User: The target is an RNA polymerase sigma-70 factor from Chitinophagaceae.

Target sequence: MNAYLSLSDNELVDLLKRDDKVAFTEIYNRYSEKMVTIAYVKLQSGNDAKEVVQELFIDIWNRRRNLNIRHSFYTYINGALKYKIYTFLGQQRKEQTRIQHLSTDKVSHNTEEWLSYETLRNDLEKAILELPEKCRLVFRLSREKGLSHHEIAQHLHISKKTVENHITKALNHLHGALKTIFFLLF

Starting minibinder: MSEEEKKEKLKGQLIPLFAEMLARAAGTEDEEKVIRAIFENAKKARKATAEEIEEIVDKLEEELKK

Modelled complex:
Amino acid sequence: MNAYLSLSDNELVDLLKRDDKVAFTEIYNRYSEKMVTIAYVKLQSGNDAKEVVQELFIDIWNRRRNLNIRHSFYTYINGALKYKIYTFLGQQRKEQTRIQHLSTDKVSHNTEEWLSYETLRNDLEKAILELPEKCRLVFRLSREKGLSHHEIAQHLHISKKTVENHITKALNHLHGALKTIFFLLF
Amino acid sequence: MSEEEKKEKLKGQLIPLFAEMLARAAGTEDEEKVIRAIFENAKKARKATAEEIEEIVDKLEEELKK
Repeated sequence: MNAYLSLSDNELVDLLKRDDKVAFTEIYNRYSEKMVTIAYVKLQSGNDAKEVVQELFIDIWNRRRNLNIRHSFYTYINGALKYKIYTFLGQQRKEQTRIQHLSTDKVSHNTEEWLSYETLRNDLEKAILELPEKCRLVFRLSREKGLSHHEIAQHLHISKKTVENHITKALNHLHGALKTIFFLLF
Repeated sequence: MSEEEKKEKLKGQLIPLFAEMLARAAGTEDEEKVIRAIFENAKKARKATAEEIEEIVDKLEEELKK
């Protein structure tokens, strides 16, 4: 179990293609809550969102040997989710055409924002935890403790140049991760 | 280019701007405020015309120059 937590998405997908159920479970744990949050934004129903995401993961397992992942798995799963949502909404329109009940749900608006905030905050923390250990330490000293690059260099007994390189690496990682997160969230 | 295609292109321009805003604020005391601003602009963009989305893009680009 612990070894699977450290694997990249690509490594997990390779294992998934070889029928590895533990890799599937880890992929599910990484993405299921995020996918439900995205689906909830579009569907305005927690039950419908959970149903669509459940179908998404069933499809991923059933099609695992034929997954055509051209970019990241995160890009793939979001595209697959969007398609499932689109199909689900098409089926719902047929049902709702017979019963014209316009129910505006202000409670779902507040819930949607709260779920999106929690998802983004969790995803940002995960992105920070993905940083190499020294890089993450330098980042937290700079951002959370407010130390200057010089003070960090003295504290860690490394050069100021090395501190600057760690900060640049951290910011590049966060920017890339956040672009992916926002692409999927919006 | 259709109105819908123009909207999608402009929404795509928002994504790297939101990412830069939050990357700058991550771990700082401004993080939550920036998250709220990002969601407010995203909500605005969902209901906006292409011209209104372009105004949001321009405003955020100007803010990031500071």

All structures and effects on binding here are computed, not measured, and reflect how a structure prediction model judges the interface.

What does L22F/R36M/F39N do to the binder?

Reply: It is predicted to impair binding greatly, so the starting design remains the template. On helix 1, F22 trades target L120 for F182. On helix 2, M36 loses target Y117, while N39 hydrogen-bonds to target S116 but gives up the ring's contacts with Y117, L120 and F186. Lost hydrophobic packing is a plausible cause, though no substitution is isolated.

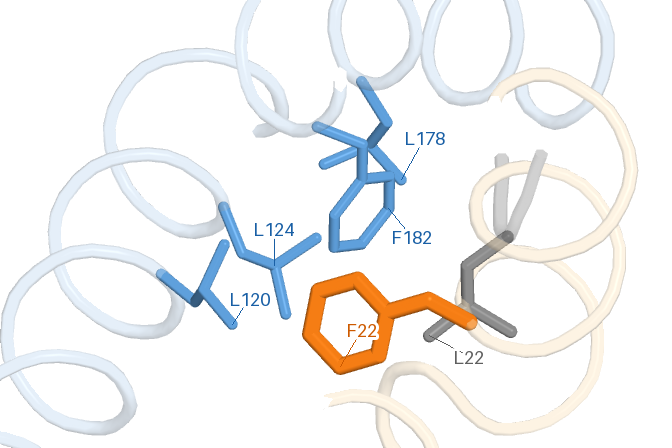
L22F beside target L120, L124, L178 and F182, with the old side chain gray, the new one orange and target residues blue. Dashes in these pictures mark polar contacts in a single prediction; the text follows the consensus of the predictions, so the two can differ.

User: What about R36F?

Reply: Predicted binding is about the same, and the template stays. The arginine lies against target Y117, whereas the phenylalanine meets target Y83. Binder E40 gains target Y86, but binder R46 loses its salt bridge to target E112, so the changes may cancel.

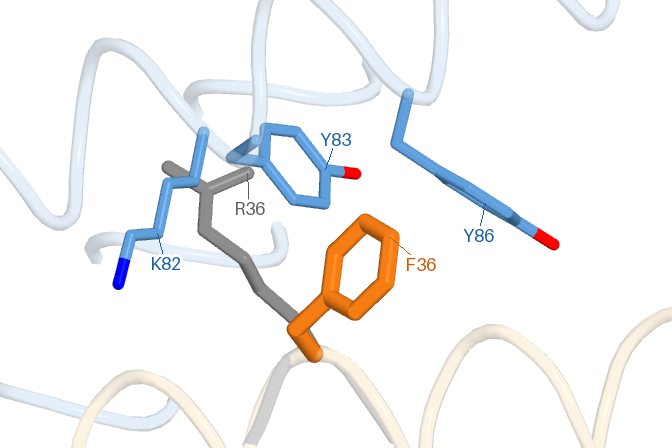
R36F near target K82, Y83 and Y86, with the old binder overlaid on the new pose.

User: And T28D, in the loop after helix 1?

Reply: By the model, this mutant is less likely to bind. T28 rests against target R143, which aspartate only grazes despite its opposite charge. Threonine's fit may matter more here than charge.

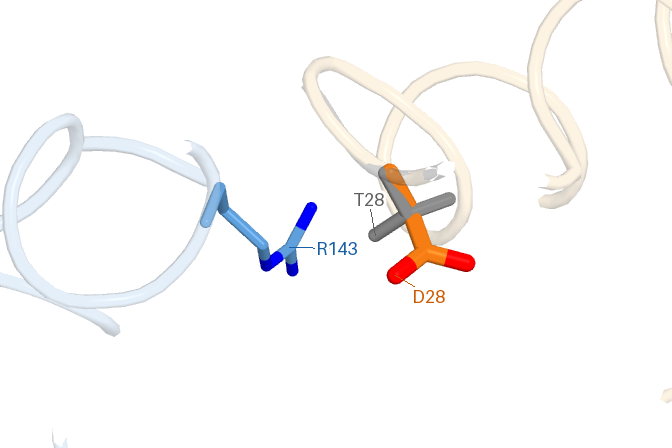
T28D beside target R143.

User: How does F18L fare?

Reply: It is predicted to impair binding. Either side chain reaches from helix 1 to target F182 and F186, so the partners alone do not explain it. The larger ring may cover these aromatics better.

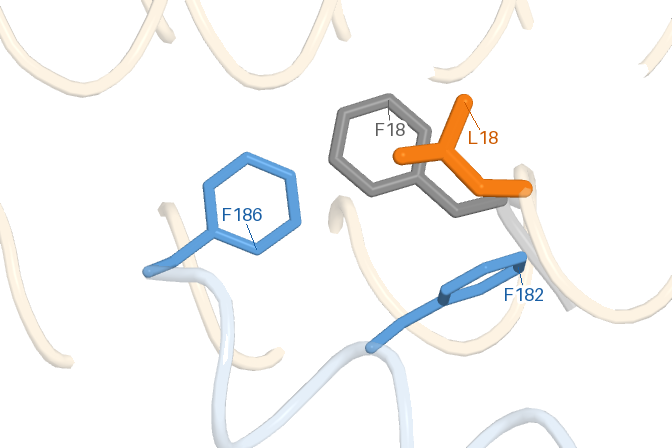
F18L beside target F182 and F186.

User: What happens with K9E?

Reply: The substitution is predicted to improve binding, and this mutant becomes the template. Neither residue at this helix 1 position holds a steady target contact, although binder P16 gains one with target K179. The charge reversal might act at a distance, but the contacts give no direct explanation.

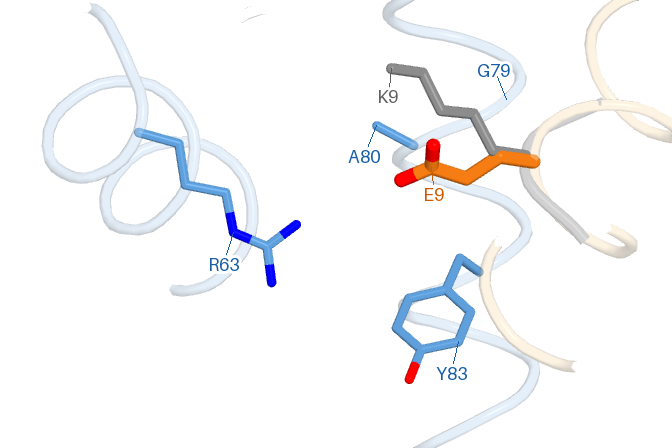
K9E near target R63, G79, A80 and Y83, with the old binder overlaid on the new pose.

User: And A19M/E20Q?

Reply: This mutant is far less likely to bind, by the model, which cannot place it reliably. In the template, A19 sits against target H175, L178 and K179, and E20 also touches H175. Methionine may be too long for that space, though E20Q could contribute.

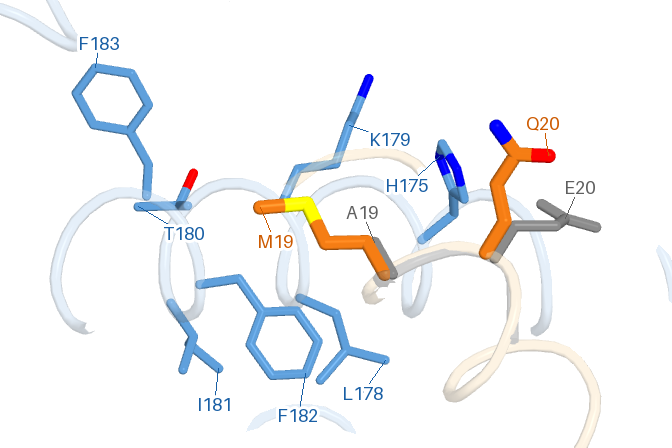
A19M/E20Q laid onto the template's pose, near target H175, L178, K179 and F182.

User: What does A19V/E31Y do?

Reply: It is predicted to impair binding severely. The binder shifts, and V19 exchanges target L178 and K179 for L174 and F182. On helix 2, Y31 keeps target L124 and adds R121. Binder P16 and E20 both lose target H175, suggesting that bulk at position 19 displaces helix 1, but Y31 may share the blame.

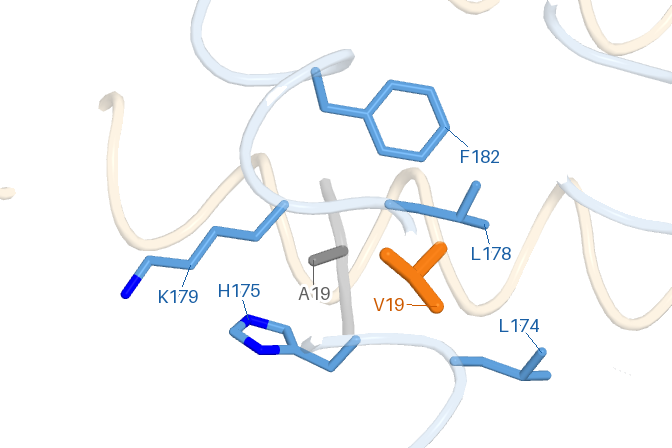
A19V among target L174, H175, L178, K179 and F182.

User: How about E9L/D58S?

Reply: Binding becomes less likely, by the model. L9 finds target V41, where E9 has no steady partner, and position 58 on helix 3 has none before or after. The binder moves, and its I38 and F39 lose target F186, which may outweigh the new contact.

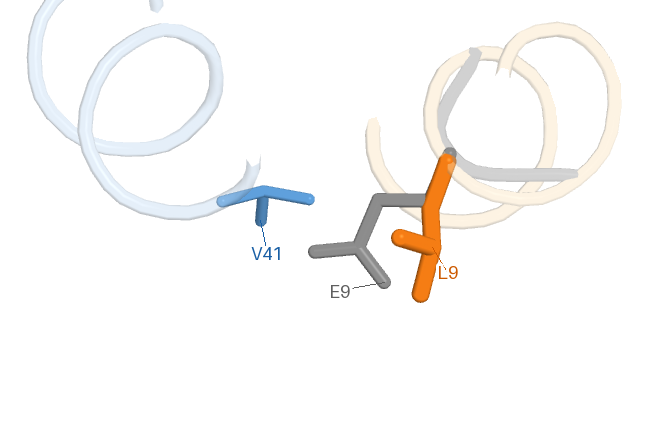
E9L near target V41, with the old binder overlaid on the new pose.

User: And E20P?

Reply: The prediction is that it greatly impairs binding. Position 20 still touches target H175, but backbone hydrogen bonds disappear from binder P16 to H175 and from binder A26 to target R143. Proline lacks the amide hydrogen that a helix uses, so it probably distorts helix 1.

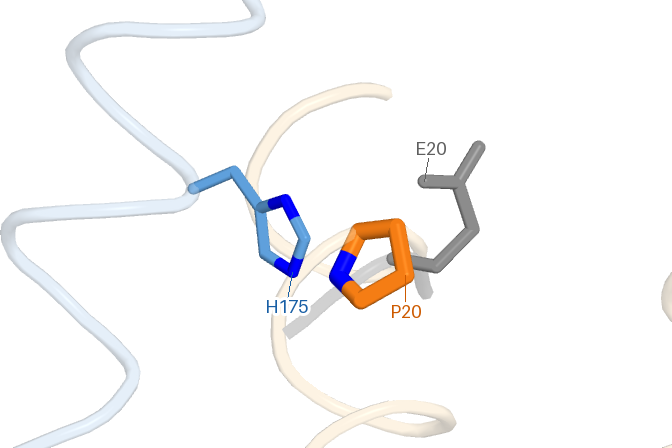
E20P beside target H175, with the old binder overlaid on the new pose.

User: What about A23V/A42I?

Reply: The pair is predicted to improve binding, and both enter the template. V23 keeps alanine's backbone hydrogen bond to target R143 and now nestles against L171, L174 and H175, apparently filling spare hydrophobic space. On helix 2, I42 retains target F186, which binder K11, L14 and A45 also reach. Either substitution could supply the gain.

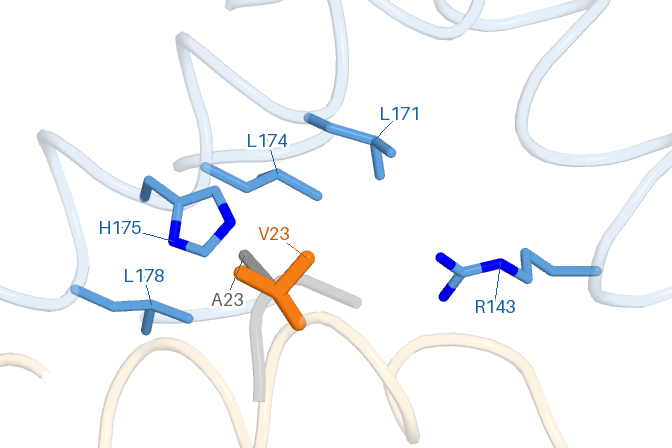
A23V among target R143, L171, L174, H175 and L178.

User: How does E20N/V23S/A45F fare?

Reply: By the model, it is less likely to bind. In a shifted pose, N20 loses glutamate's hydrogen bond to target H175. Small, polar S23 keeps the backbone bond to target R143 but sheds valine's packing, while F45 meets target F186 just as alanine does. The helix 1 losses seem the likelier cause.

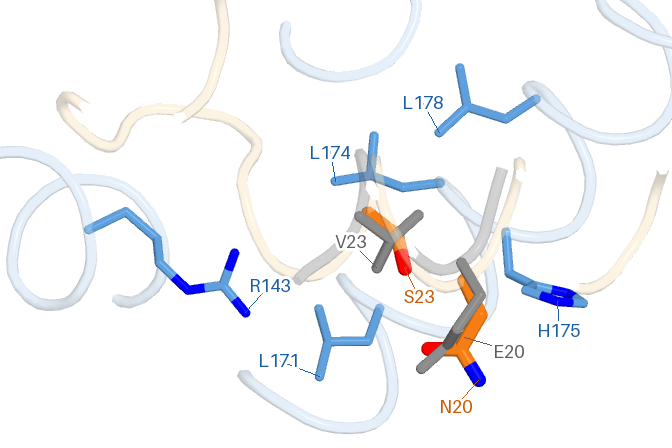
V23S and E20N near target R143, L171, L174, H175 and L178.

User: What happens with G27P?

Reply: It is predicted to impair binding sharply. The loop glycine only brushes target R143 and E144. Proline sits more firmly on R143, but the binder shifts and its A26 loses both target L124 and the backbone bond to R143. Proline's restricted backbone may not suit this turn.

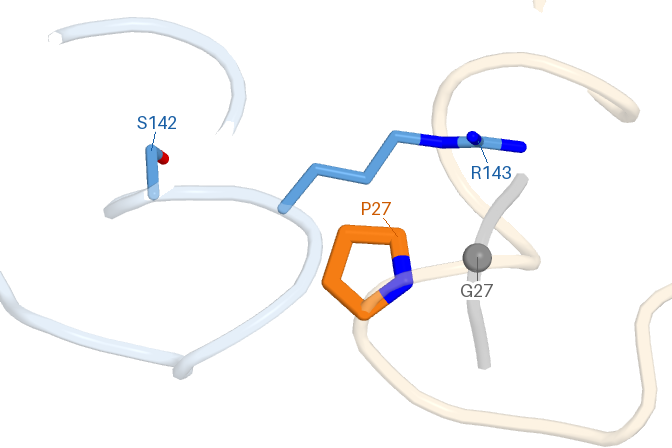
G27P beside target S142 and R143, with the old binder overlaid on the new pose.

User: And P16W/G27D/R36V?

Reply: This mutant is about as likely to bind, by the model, so the template is unchanged. As the pose shifts, W16 swaps a faint contact with target K179 for packing and a backbone bond at H175, and V36 moves from grazing target Y117 to meeting Y83. D27 rests on target R143 and forms a salt bridge with R140, but repulsion from target E125 may offset the gains. Position 27 thus seems to tolerate more than glycine.

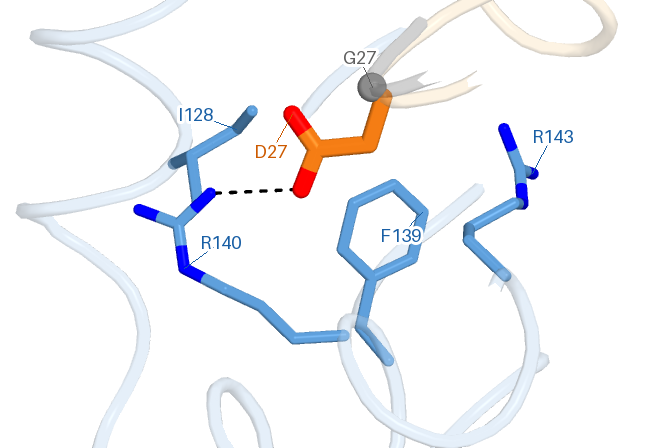
G27D near target I128, F139, R140 and R143, with the old binder overlaid on the new pose.

User: What does Q13E/A26V/F39Y do?

Reply: The mutant is more likely to bind, by the model, and becomes the template. Where Q13 has no steady partner, E13 on helix 1 forms a salt bridge with target R70 and touches T75. V26 keeps alanine's contacts and adds hydrophobic target F139. Y39 trades target Y117 for L115 and hydrogen-bonds to the S116 backbone, presumably through its hydroxyl. Each could help, but their shares are unknown.

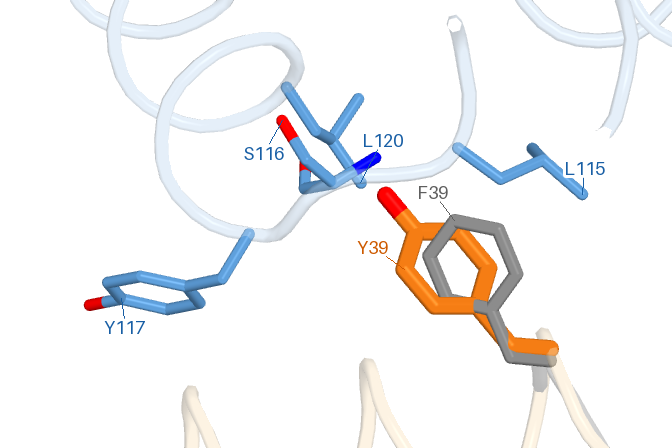
F39Y among target L115, S116, Y117 and L120, with the old binder overlaid on the new pose.

User: How about L22M/D58E?

Reply: Together they are predicted to impair binding. M22 keeps target L178 but exchanges L120 for F182, as F22 does. In this template, D58 makes a salt bridge to target R70 and a hydrogen bond to H71, and E58 loses both. Shape and length seem to matter even when the chemistry is conserved.

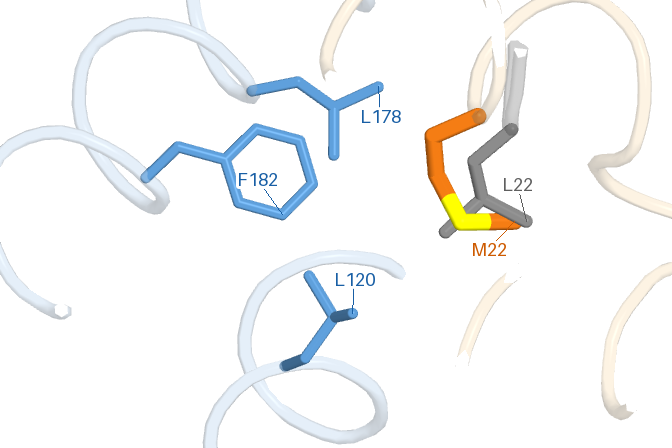
L22M beside target L120, L178 and F182.

User: And K11P/L22H/E31L?

Reply: The model finds it far less likely to bind and yields no trustworthy pose. In the template, K11 touches target K82 and F186, L22 meets target L120 and L178, and E31 pairs with target R121. A proline within helix 1, a polar ring among leucines and a lost salt bridge could all contribute.

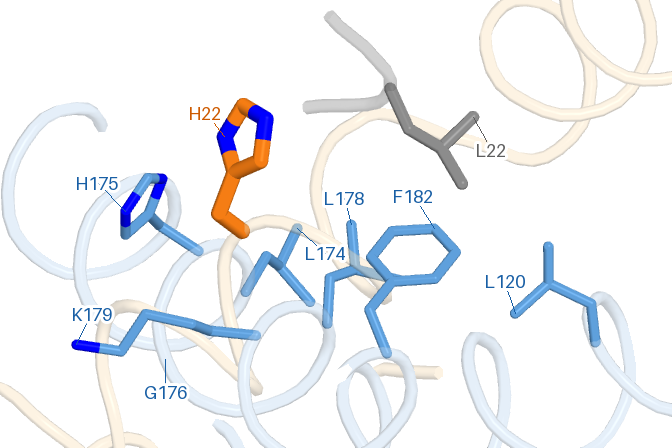
L22H laid onto the template's pose, near target L120, L174, L178 and F182.

User: What about E8P/P16S?

Reply: It is predicted to impair binding greatly. P8 loses glutamate's salt bridge to target K82 and its contact with Y86. P16 lies against target Y74 and N78, whereas S16 only skims target H175 and K179. Binder M1 and E5 also lose target Y83, so the new proline may disturb the start of helix 1, though P16S could matter too.

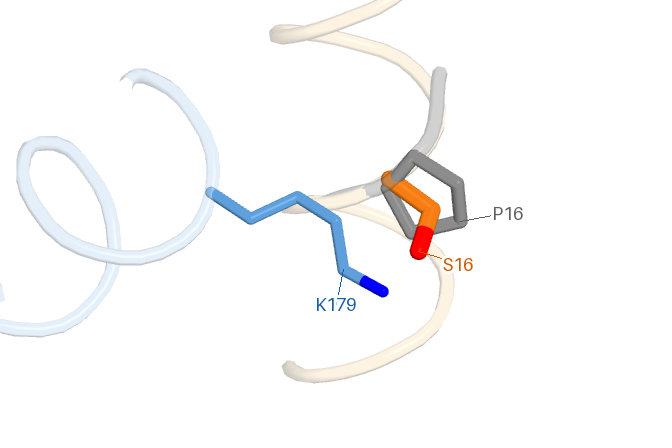
P16S near target K179, with the old binder overlaid on the new pose.

User: Which design is best overall, and what does this target want?

Reply: The best carries K9E/Q13E/A23V/A26V/F39Y/A42I. By the model, it is far more likely to bind than the starting design, and its interface is confidently predicted.

Its sequence: MSEEEKKEELKGELIPLFAEMLVRAVGTEDEEKVIRAIYENIKKARKATAEEIEEIVDKLEEELKK

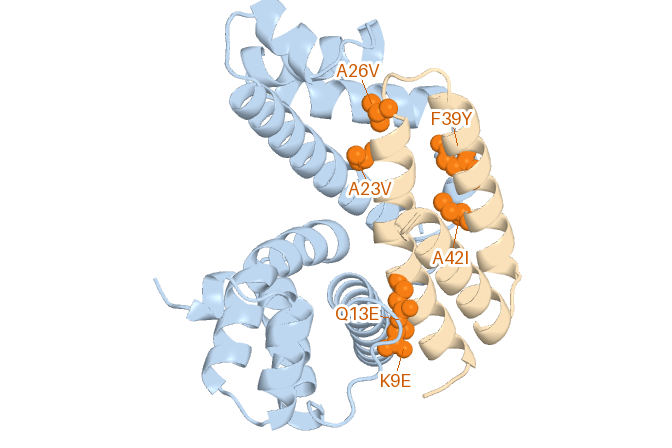
The final complex, with the target pale blue, the binder pale orange and side chains that differ from the start as orange spheres.

The predictions favor a hydrophobic face with closely fitted side chains. Binder I15, aromatic F18, I38 and I42 cover the patch around target F182 and F186. Small A19 and the leucine at 22 meet target L178, while valines at 23 and 26 add packing and keep backbone bonds to target R143. Binder 28 favors threonine over aspartate, and tyrosine at 39 offers both packing and a hydrogen bond at target S116.

Around that face, the favored design sets acids against the target's bases: binder E8 with target K82, E31 with target R121, and E13, E54 and D58 with target R70.

The predictions argue against proline at binder 20 or 27 and leucine at 18. Less certainly, because these substitutions come in combinations, they also disfavor proline at 8 or 11, bulk at 19, replacing L22, small polar residues at 23 or 39, and lengthening D58.